How can a small protein grip a surface made mostly of helices and loops, where oily side chains sit among charged and polar ones? Covering the oily groups frees them from water, but each polar group buried along the way needs a new partner. That is the problem at this site on dihydroneopterin aldolase from Sphingomonadaceae.

The target sequence is: MPLQLKAAADRRPAAAVEPRRIEMTQKIIVRDIRLAADIGVYAHEIGRLQALTVHVALQVLAQKSDRLADTIDYNVIVAHASALATQRIDLIETFAQRLALACLDHPPVLEVEVQVEKPGALANGMASAQVVMKAL

The starting binder is a nanobody (VHH): QVQLVESGGGLVQPGGSLRLSCVASGFTVRSYNMNWFRQAPGKEREFVAGVAANTDYTYYADSVKGRFTVSRDDAKNTVYLQMNSLKPEDTGVYYCKRLDLYSFENLWGQGTQVTVSS

This is the structural model for those sequences.
Amino acid sequence: MPLQLKAAADRRPAAAVEPRRIEMTQKIIVRDIRLAADIGVYAHEIGRLQALTVHVALQVLAQKSDRLADTIDYNVIVAHASALATQRIDLIETFAQRLALACLDHPPVLEVEVQVEKPGALANGMASAQVVMKAL
Amino acid sequence: QVQLVESGGGLVQPGGSLRLSCVASGFTVRSYNMNWFRQAPGKEREFVAGVAANTDYTYYADSVKGRFTVSRDDAKNTVYLQMNSLKPEDTGVYYCKRLDLYSFENLWGQGTQVTVSS
Repeated sequence: MPLQLKAAADRRPAAAVEPRRIEMTQKIIVRDIRLAADIGVYAHEIGRLQALTVHVALQVLAQKSDRLADTIDYNVIVAHASALATQRIDLIETFAQRLALACLDHPPVLEVEVQVEKPGALANGMASAQVVMKAL
Repeated sequence: QVQLVESGGGLVQPGGSLRLSCVASGFTVRSYNMNWFRQAPGKEREFVAGVAANTDYTYYADSVKGRFTVSRDDAKNTVYLQMNSLKPEDTGVYYCKRLDLYSFENLWGQGTQVTVSS
């Protein structure tokens, strides 16, 4: 048997080594944004600023750098909430929707969760609204 | 009534610069996120750059970071896109866009053509 044929039979290809696949998502969370807003539909609420506590969580594309310019600045999220608080909005659900849209309108943002708490809404307990929006 | 009008497009050689303008009427640009998109022939519209409502915070697609700068002039109710170090792949129609947070509707301009070729 020729040595060449034996050497060729012994030269099986090495198994391909594939890089480990890692998926990463990142969340930016801003809690306890405290606002005074003209909100609510009952007569005793109209014309009075109501305290709101707002929480925002954003799912963003994972960034490959340690730079503020390559992610969303959490101060922008607070600025969106503050700007909405200067406007008359009847329902906390609507406030949450508009804030979620303003945040989602930043293209690196894949998903937004907004929770709006209205501590003065009930004599006993806390009323809140939560909205989740995803970029499609 | 409400309107966005882009201008400043043209033909430029690779490595050149252009400055696009987006003039708004019927609303205040500072009150909304103002975003630039572009569309090459046969491709979907893609995000380029934007400026966040009520802030000076700007954000960019990876493909244009370091080359493009978005800015806003509140007095002129205008958004700008400064495009430097232009490449053939930057060719397309450039649009500015506003999302209305009350109606959930997008407002688009008619677009301005940018062509980068030797």

Numbering runs sequentially along each chain and follows no antibody scheme. All structures and binding effects here are model predictions, so experiments might show something different. Each design makes replacements in the baseline, the best binder up to that point.

## Position 102

What follows from Y102E, which trades an aromatic ring in the binder's CDR3 loop for an acid? It is expected to enhance affinity. The tyrosine hydrogen-bonds to target Q87 and lies against target Q87 and R98. Glutamate gives up Q87 but stays against R98 and forms a salt bridge with it, while binder F104 gains contact with target M133. Pairing opposite charges probably outweighs the lost hydrogen bond. Y102E enters the baseline.

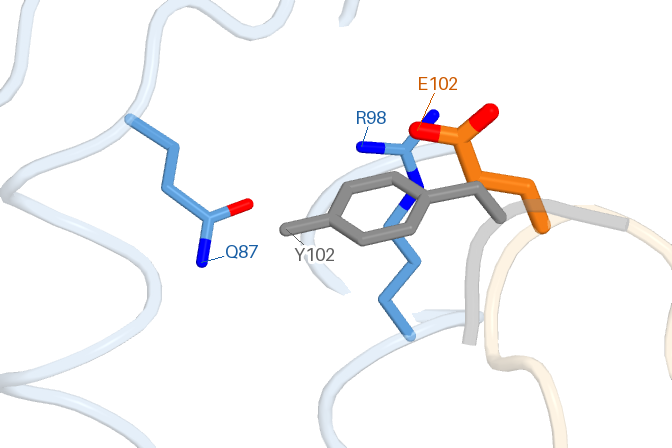
Y102E is shown with the old side chain in gray, the new one in orange, and target Q87 and R98 in blue. Each close-up shows one of several predicted models, with close polar atoms joined by dashes; the text goes by what most predictions agree on, which may be fewer bonds.

## Position 53

How does the longer, polar side chain of A53Q fare in CDR2? The prediction is reduced affinity. Alanine only grazes target H80, whereas glutamine hydrogen-bonds to target Q87. But the binder shifts, and its N33 loses hydrogen bonds to target D105 and the backbone of target A102. The gains, including binder T55 against target A83, apparently fall short of the cost.

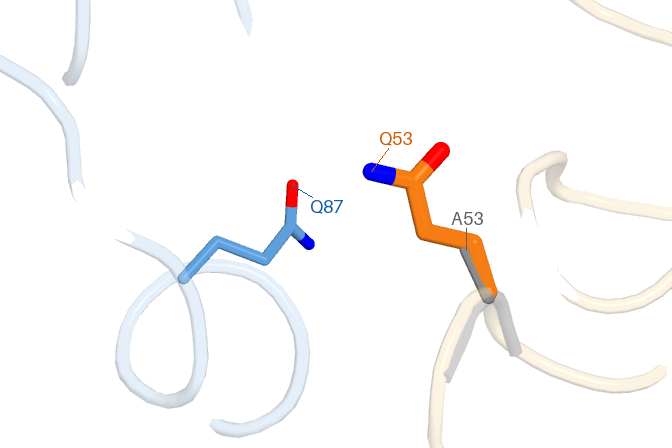
A53Q appears beside target Q87, with the old binder overlaid on the new pose.

## Positions 33 and 53

What if that glutamine comes with a CDR1 replacement, in N33L/A53Q? Affinity is expected to stay about level. Leucine cannot make the asparagine's side-chain hydrogen bonds and merely brushes target H80 and A102. Binder Q53 bonds to target Q87 through both backbone and side chain, and the shifted pose brings binder F37 against target D105 and P107. N33L seems to offset the cost of A53Q, but neither is kept.

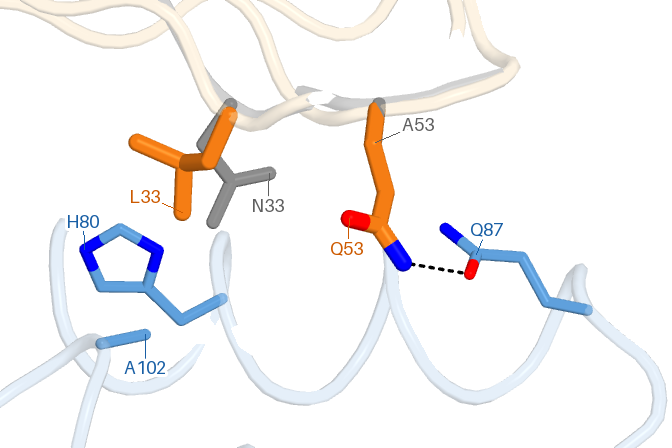
N33L/A53Q is drawn with target H80, Q87 and A102, the old binder laid over the new pose.

## Positions 33 and 101

What do the two new rings of N33H/L101W do? They are expected to reduce affinity sharply. In the baseline, binder N33 hydrogen-bonds to target A102 and D105, and binder L101 nestles against target R98, L101 and A102. The new design cannot be placed reliably, so its contacts are unknown. Tryptophan may be too bulky, though the histidine could also be responsible.

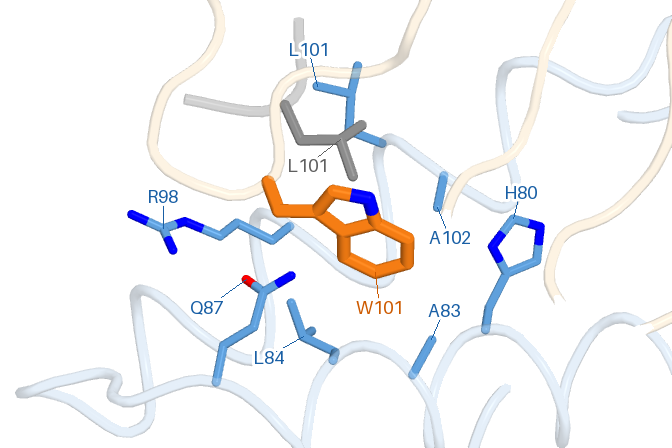
L101W is shown among target residues including R98, L101 and A102.

## Positions 55 and 57

How does CDR2 respond to the smaller side chains of T55S/Y57I? Predicted affinity falls. Serine, like threonine, hardly reaches target A79. Isoleucine rests on target N75 and V76 but lacks the tyrosine's hydrogen bonds to the backbone of target T71 and D73, and binder Y59 loses contact with target P107. Those losses are a plausible cause, although neither replacement is tested alone.

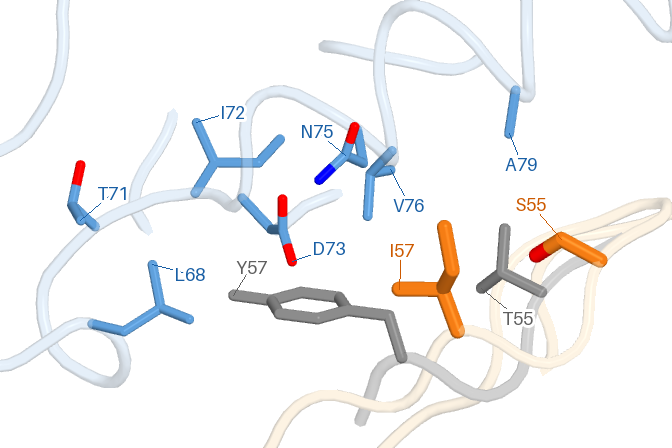
T55S/Y57I is shown with target residues including T71, D73, N75, V76 and A79.

## Position 33

What does N33I do by itself? No appreciable change in affinity is expected. The hydrogen bonds from this position to target A102 and D105 disappear, and isoleucine only skims A102. As the binder shifts, its N35 bonds to the side chain of target D105 instead of the backbone, and its F37 and F47 meet target P107 and H106, respectively. These contacts may compensate. The baseline keeps asparagine.

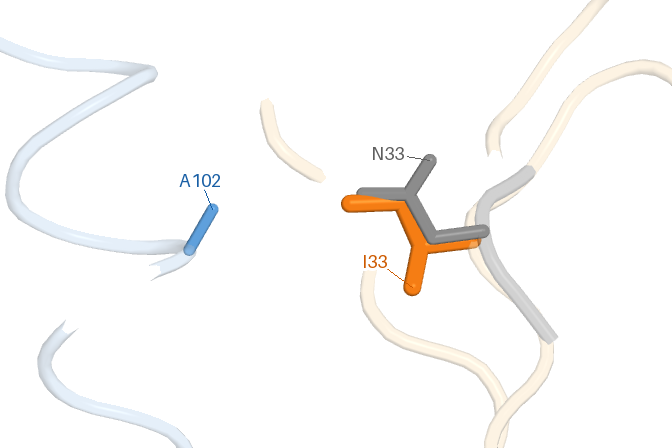
N33I appears near target A102, with the old binder superimposed on the new pose.

## Position 101

Does one carbon fewer matter in the binder's L101V? This replacement is expected to reduce affinity. Leucine spans target R98, L101 and A102, while the valine design has no dependable placement. Shorter and branched nearer the backbone, valine probably cannot cover the same stretch of helix.

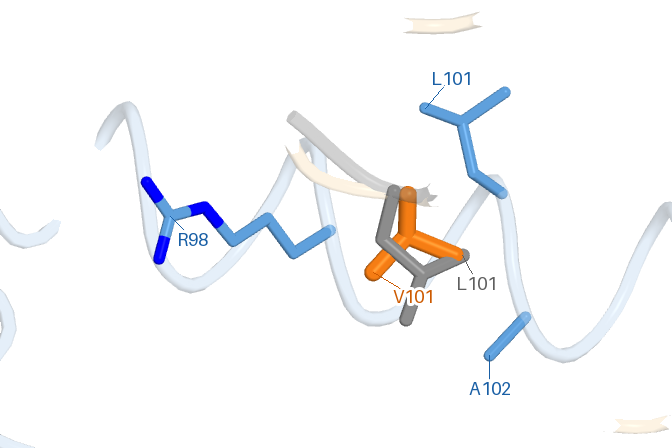
Binder L101V is drawn with target R98, L101 and A102.

## Positions 57 and 104

What comes of removing one tyrosine and adding another in Y57L/F104Y? Predicted affinity holds roughly steady, and the baseline stands. Leucine keeps contact with target V76 but loses the bonds to the backbone of target T71 and D73. Binder Y104 covers target L101 and M133 as phenylalanine does. Those backbone bonds therefore look dispensable, at least in this pairing, and may not explain the T55S/Y57I result.

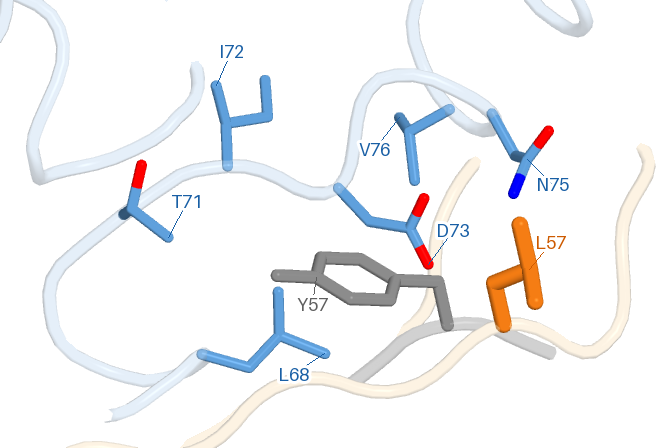
Y57L is shown with target residues including T71, D73 and V76.

## Positions 54 and 99

Suppose CDR2 becomes oilier and CDR3 more polar: how does N54F/L99S fare? A large reduction in affinity is expected. Binder N54 ordinarily touches target A83, and binder L99 lies against target L101 and D105. No trustworthy pose emerges after the change. Serine would supply little of leucine's nonpolar surface, but its effect cannot be separated from that of phenylalanine.

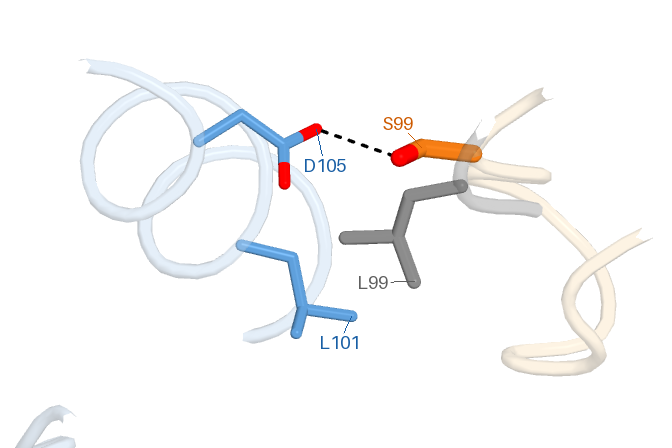
L99S appears beside target L101 and D105.

## Positions 97 and 99

What about K97R/L99H, which keeps a positive charge and introduces a polar ring? It is expected to reduce affinity greatly. Binder K97 forms a salt bridge with target D105, which binder L99 also touches. Arginine has a different shape and histidine is less oily than leucine, so either might upset this arrangement. Without a reliable pose, the cause stays open.

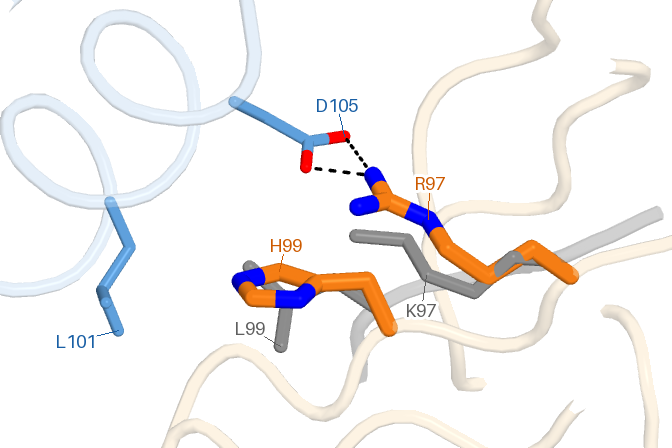
K97R/L99H is drawn with target L101 and D105.

## Position 99

What happens with L99A alone? Predicted affinity drops steeply, and the binder's placement becomes uncertain. A methyl group replaces the side chain that covers target L101 and D105. This isolates position 99 and suggests that its nonpolar bulk matters, which also fits the serine and histidine designs.

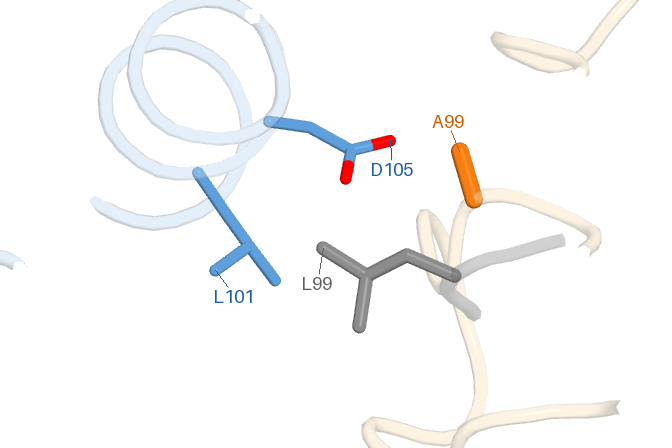
L99A is shown by target L101 and D105, with the variant laid onto the earlier design's pose.

## Valine at position 53

How is the modest enlargement A53V received? It is expected to reduce affinity by a wide margin. Alanine scarcely meets target H80, and the valine design yields no credible pose, so contacts do not explain the result. Perhaps branching next to the backbone, which alanine and glutamine both lack, strains CDR2.

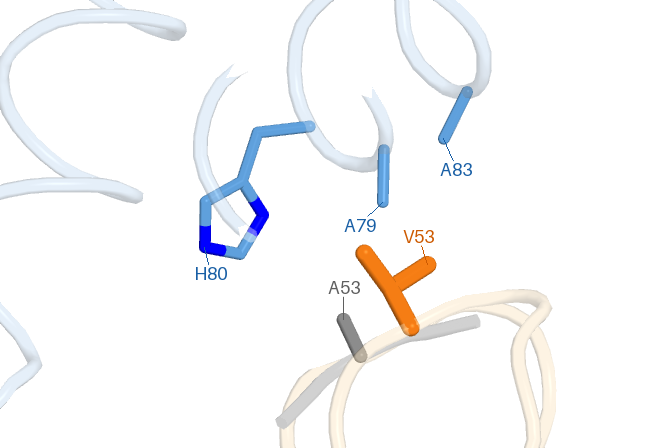
A53V appears with target A79, H80 and A83.

## Positions 52 and 103

What is the effect of enlarging a residue in each of CDR2 and CDR3 with A52I/S103R? The pair is expected to enhance affinity greatly. Alanine makes only glancing contact with target V76, H80 and H106, whereas isoleucine presses against target A79 and H80. The binder shifts, setting its T55, Y57 and Y59 against target A83, A79 and V76, respectively, while its N33 lets go of target A102 and D105.

Neither serine nor arginine at binder position 103 holds a steady target contact. Better nonpolar coverage of the helix is thus the likelier explanation, though no design isolates it. Both replacements join the baseline.

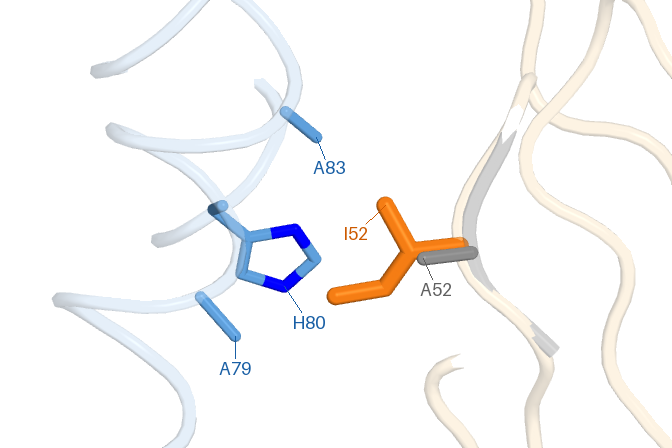
A52I is drawn with target A79, H80 and A83, the old binder overlaid on the new pose.

## Positions 52 and 101

Where does I52S/L101F lead from here? A steep loss of affinity is predicted. Serine leaves target A79 and H80 for target V76 and H106, hydrogen-bonding to the latter. Binder N33 regains its hydrogen bonds, but the newly acquired helix contacts of binder T55, Y57 and Y59 vanish. Phenylalanine keeps target L101 and A102 while losing target R98. The added hydrogen bonds seem a poor exchange for this packing, though either replacement could bear the blame.

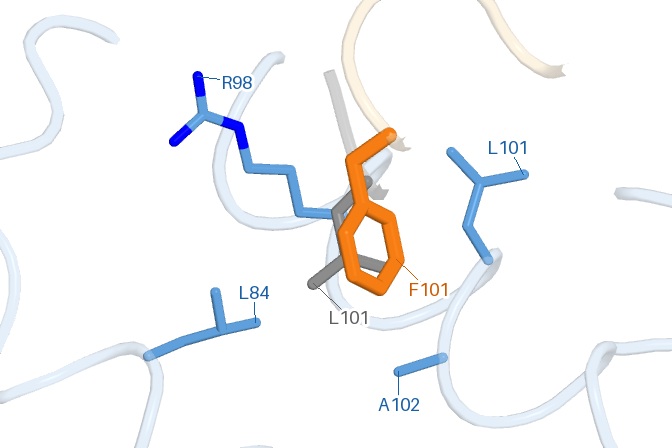
Binder L101F is shown with target L84, R98, L101 and A102.

## Positions 59 and 100

How do a flexible methionine and a rigid proline combine in Y59M/D100P? They are expected to reduce affinity severely, and no pose is convincing. In the baseline, binder Y59 leans on target V76 and H106, while binder D100 just brushes target L101. Losing the flat ring may spoil the fit, or proline may distort the loop between binder L99 and L101.

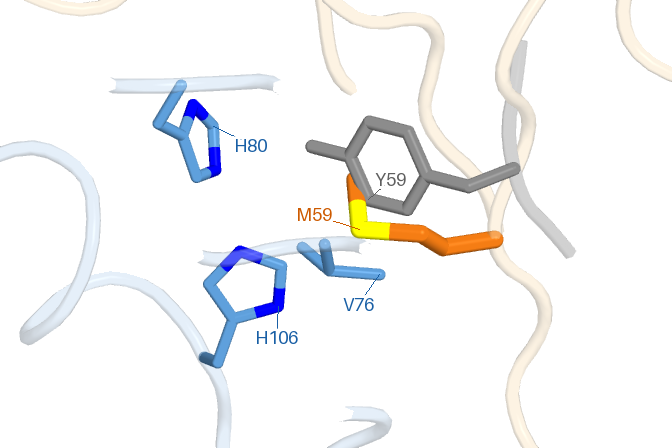
Y59M appears with target V76, H80 and H106.

## Positions 53 and 104

What does A53Q/F104M do to the current baseline? It is expected to enhance affinity, and both replacements are kept. Alanine now lies at the edge of target A83, and glutamine reaches out to hydrogen-bond with target Q87. Methionine retains the phenylalanine's contact with target L101 but releases target M133. Glutamine may suit this baseline because the binder N33 bonds it displaced earlier are already gone, although methionine's share is unknown.

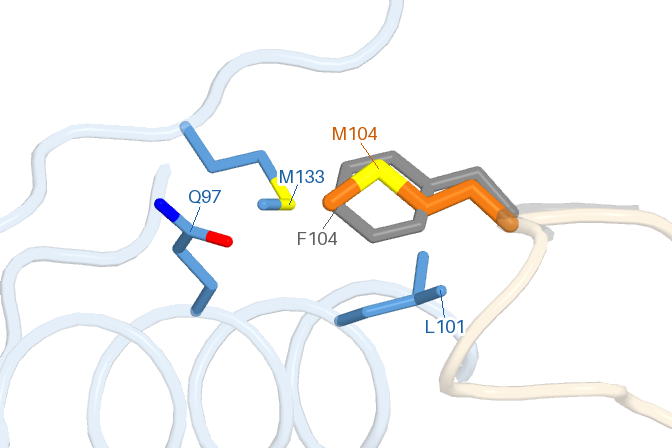
F104M is drawn with target Q97, L101 and M133.

## What this target wants

The best design overall carries A52I/A53Q/Y102E/S103R/F104M and is expected to bind far more tightly than the starting nanobody.

Its sequence is: QVQLVESGGGLVQPGGSLRLSCVASGFTVRSYNMNWFRQAPGKEREFVAGVIQNTDYTYYADSVKGRFTVSRDDAKNTVYLQMNSLKPEDTGVYYCKRLDLERMENLWGQGTQVTVSS

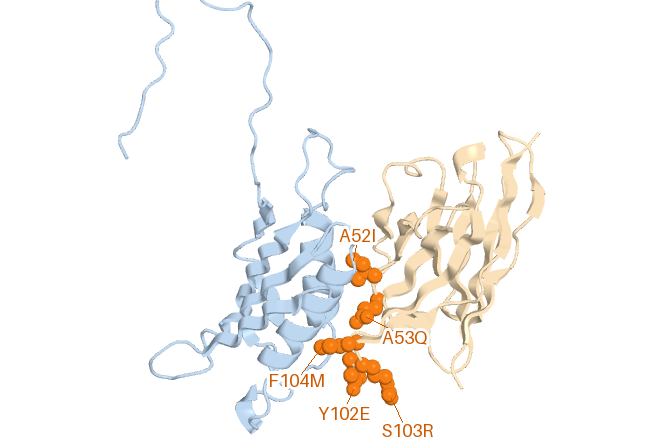
The whole final complex shows the target in pale blue, the binder in pale orange, and side chains that differ from the start as orange spheres.

In CDR3, the predictions favor leucines at binder positions 99 and 101, covering the target helix from R98 to D105. Complementary charges flank them: binder K97 pairs with target D105, and binder E102 lies against target R98, although that contact is no longer a salt bridge in the final model. Binder position 104 accepts methionine or an aromatic ring against target L101.

In CDR2, they favor close coverage of the target helix from V76 to A83, with nonpolar bulk from binder I52 supported by T55, Y57 and Y59. In that setting, and alongside M104, binder Q53 supplies a polar partner for target Q87. Binder position 33 is more forgiving, since its hydrogen bonds can be traded for contacts elsewhere.

The predictions argue against shortening either CDR3 leucine or placing valine at binder position 53. Less certainly, because these come only in pairs, they disfavor rings at binder positions 99 and 101, serine at 52, methionine at 59 and proline at 100. Overall they favor well-fitted nonpolar contact on both helices, with polar bonds added where they leave that fit intact.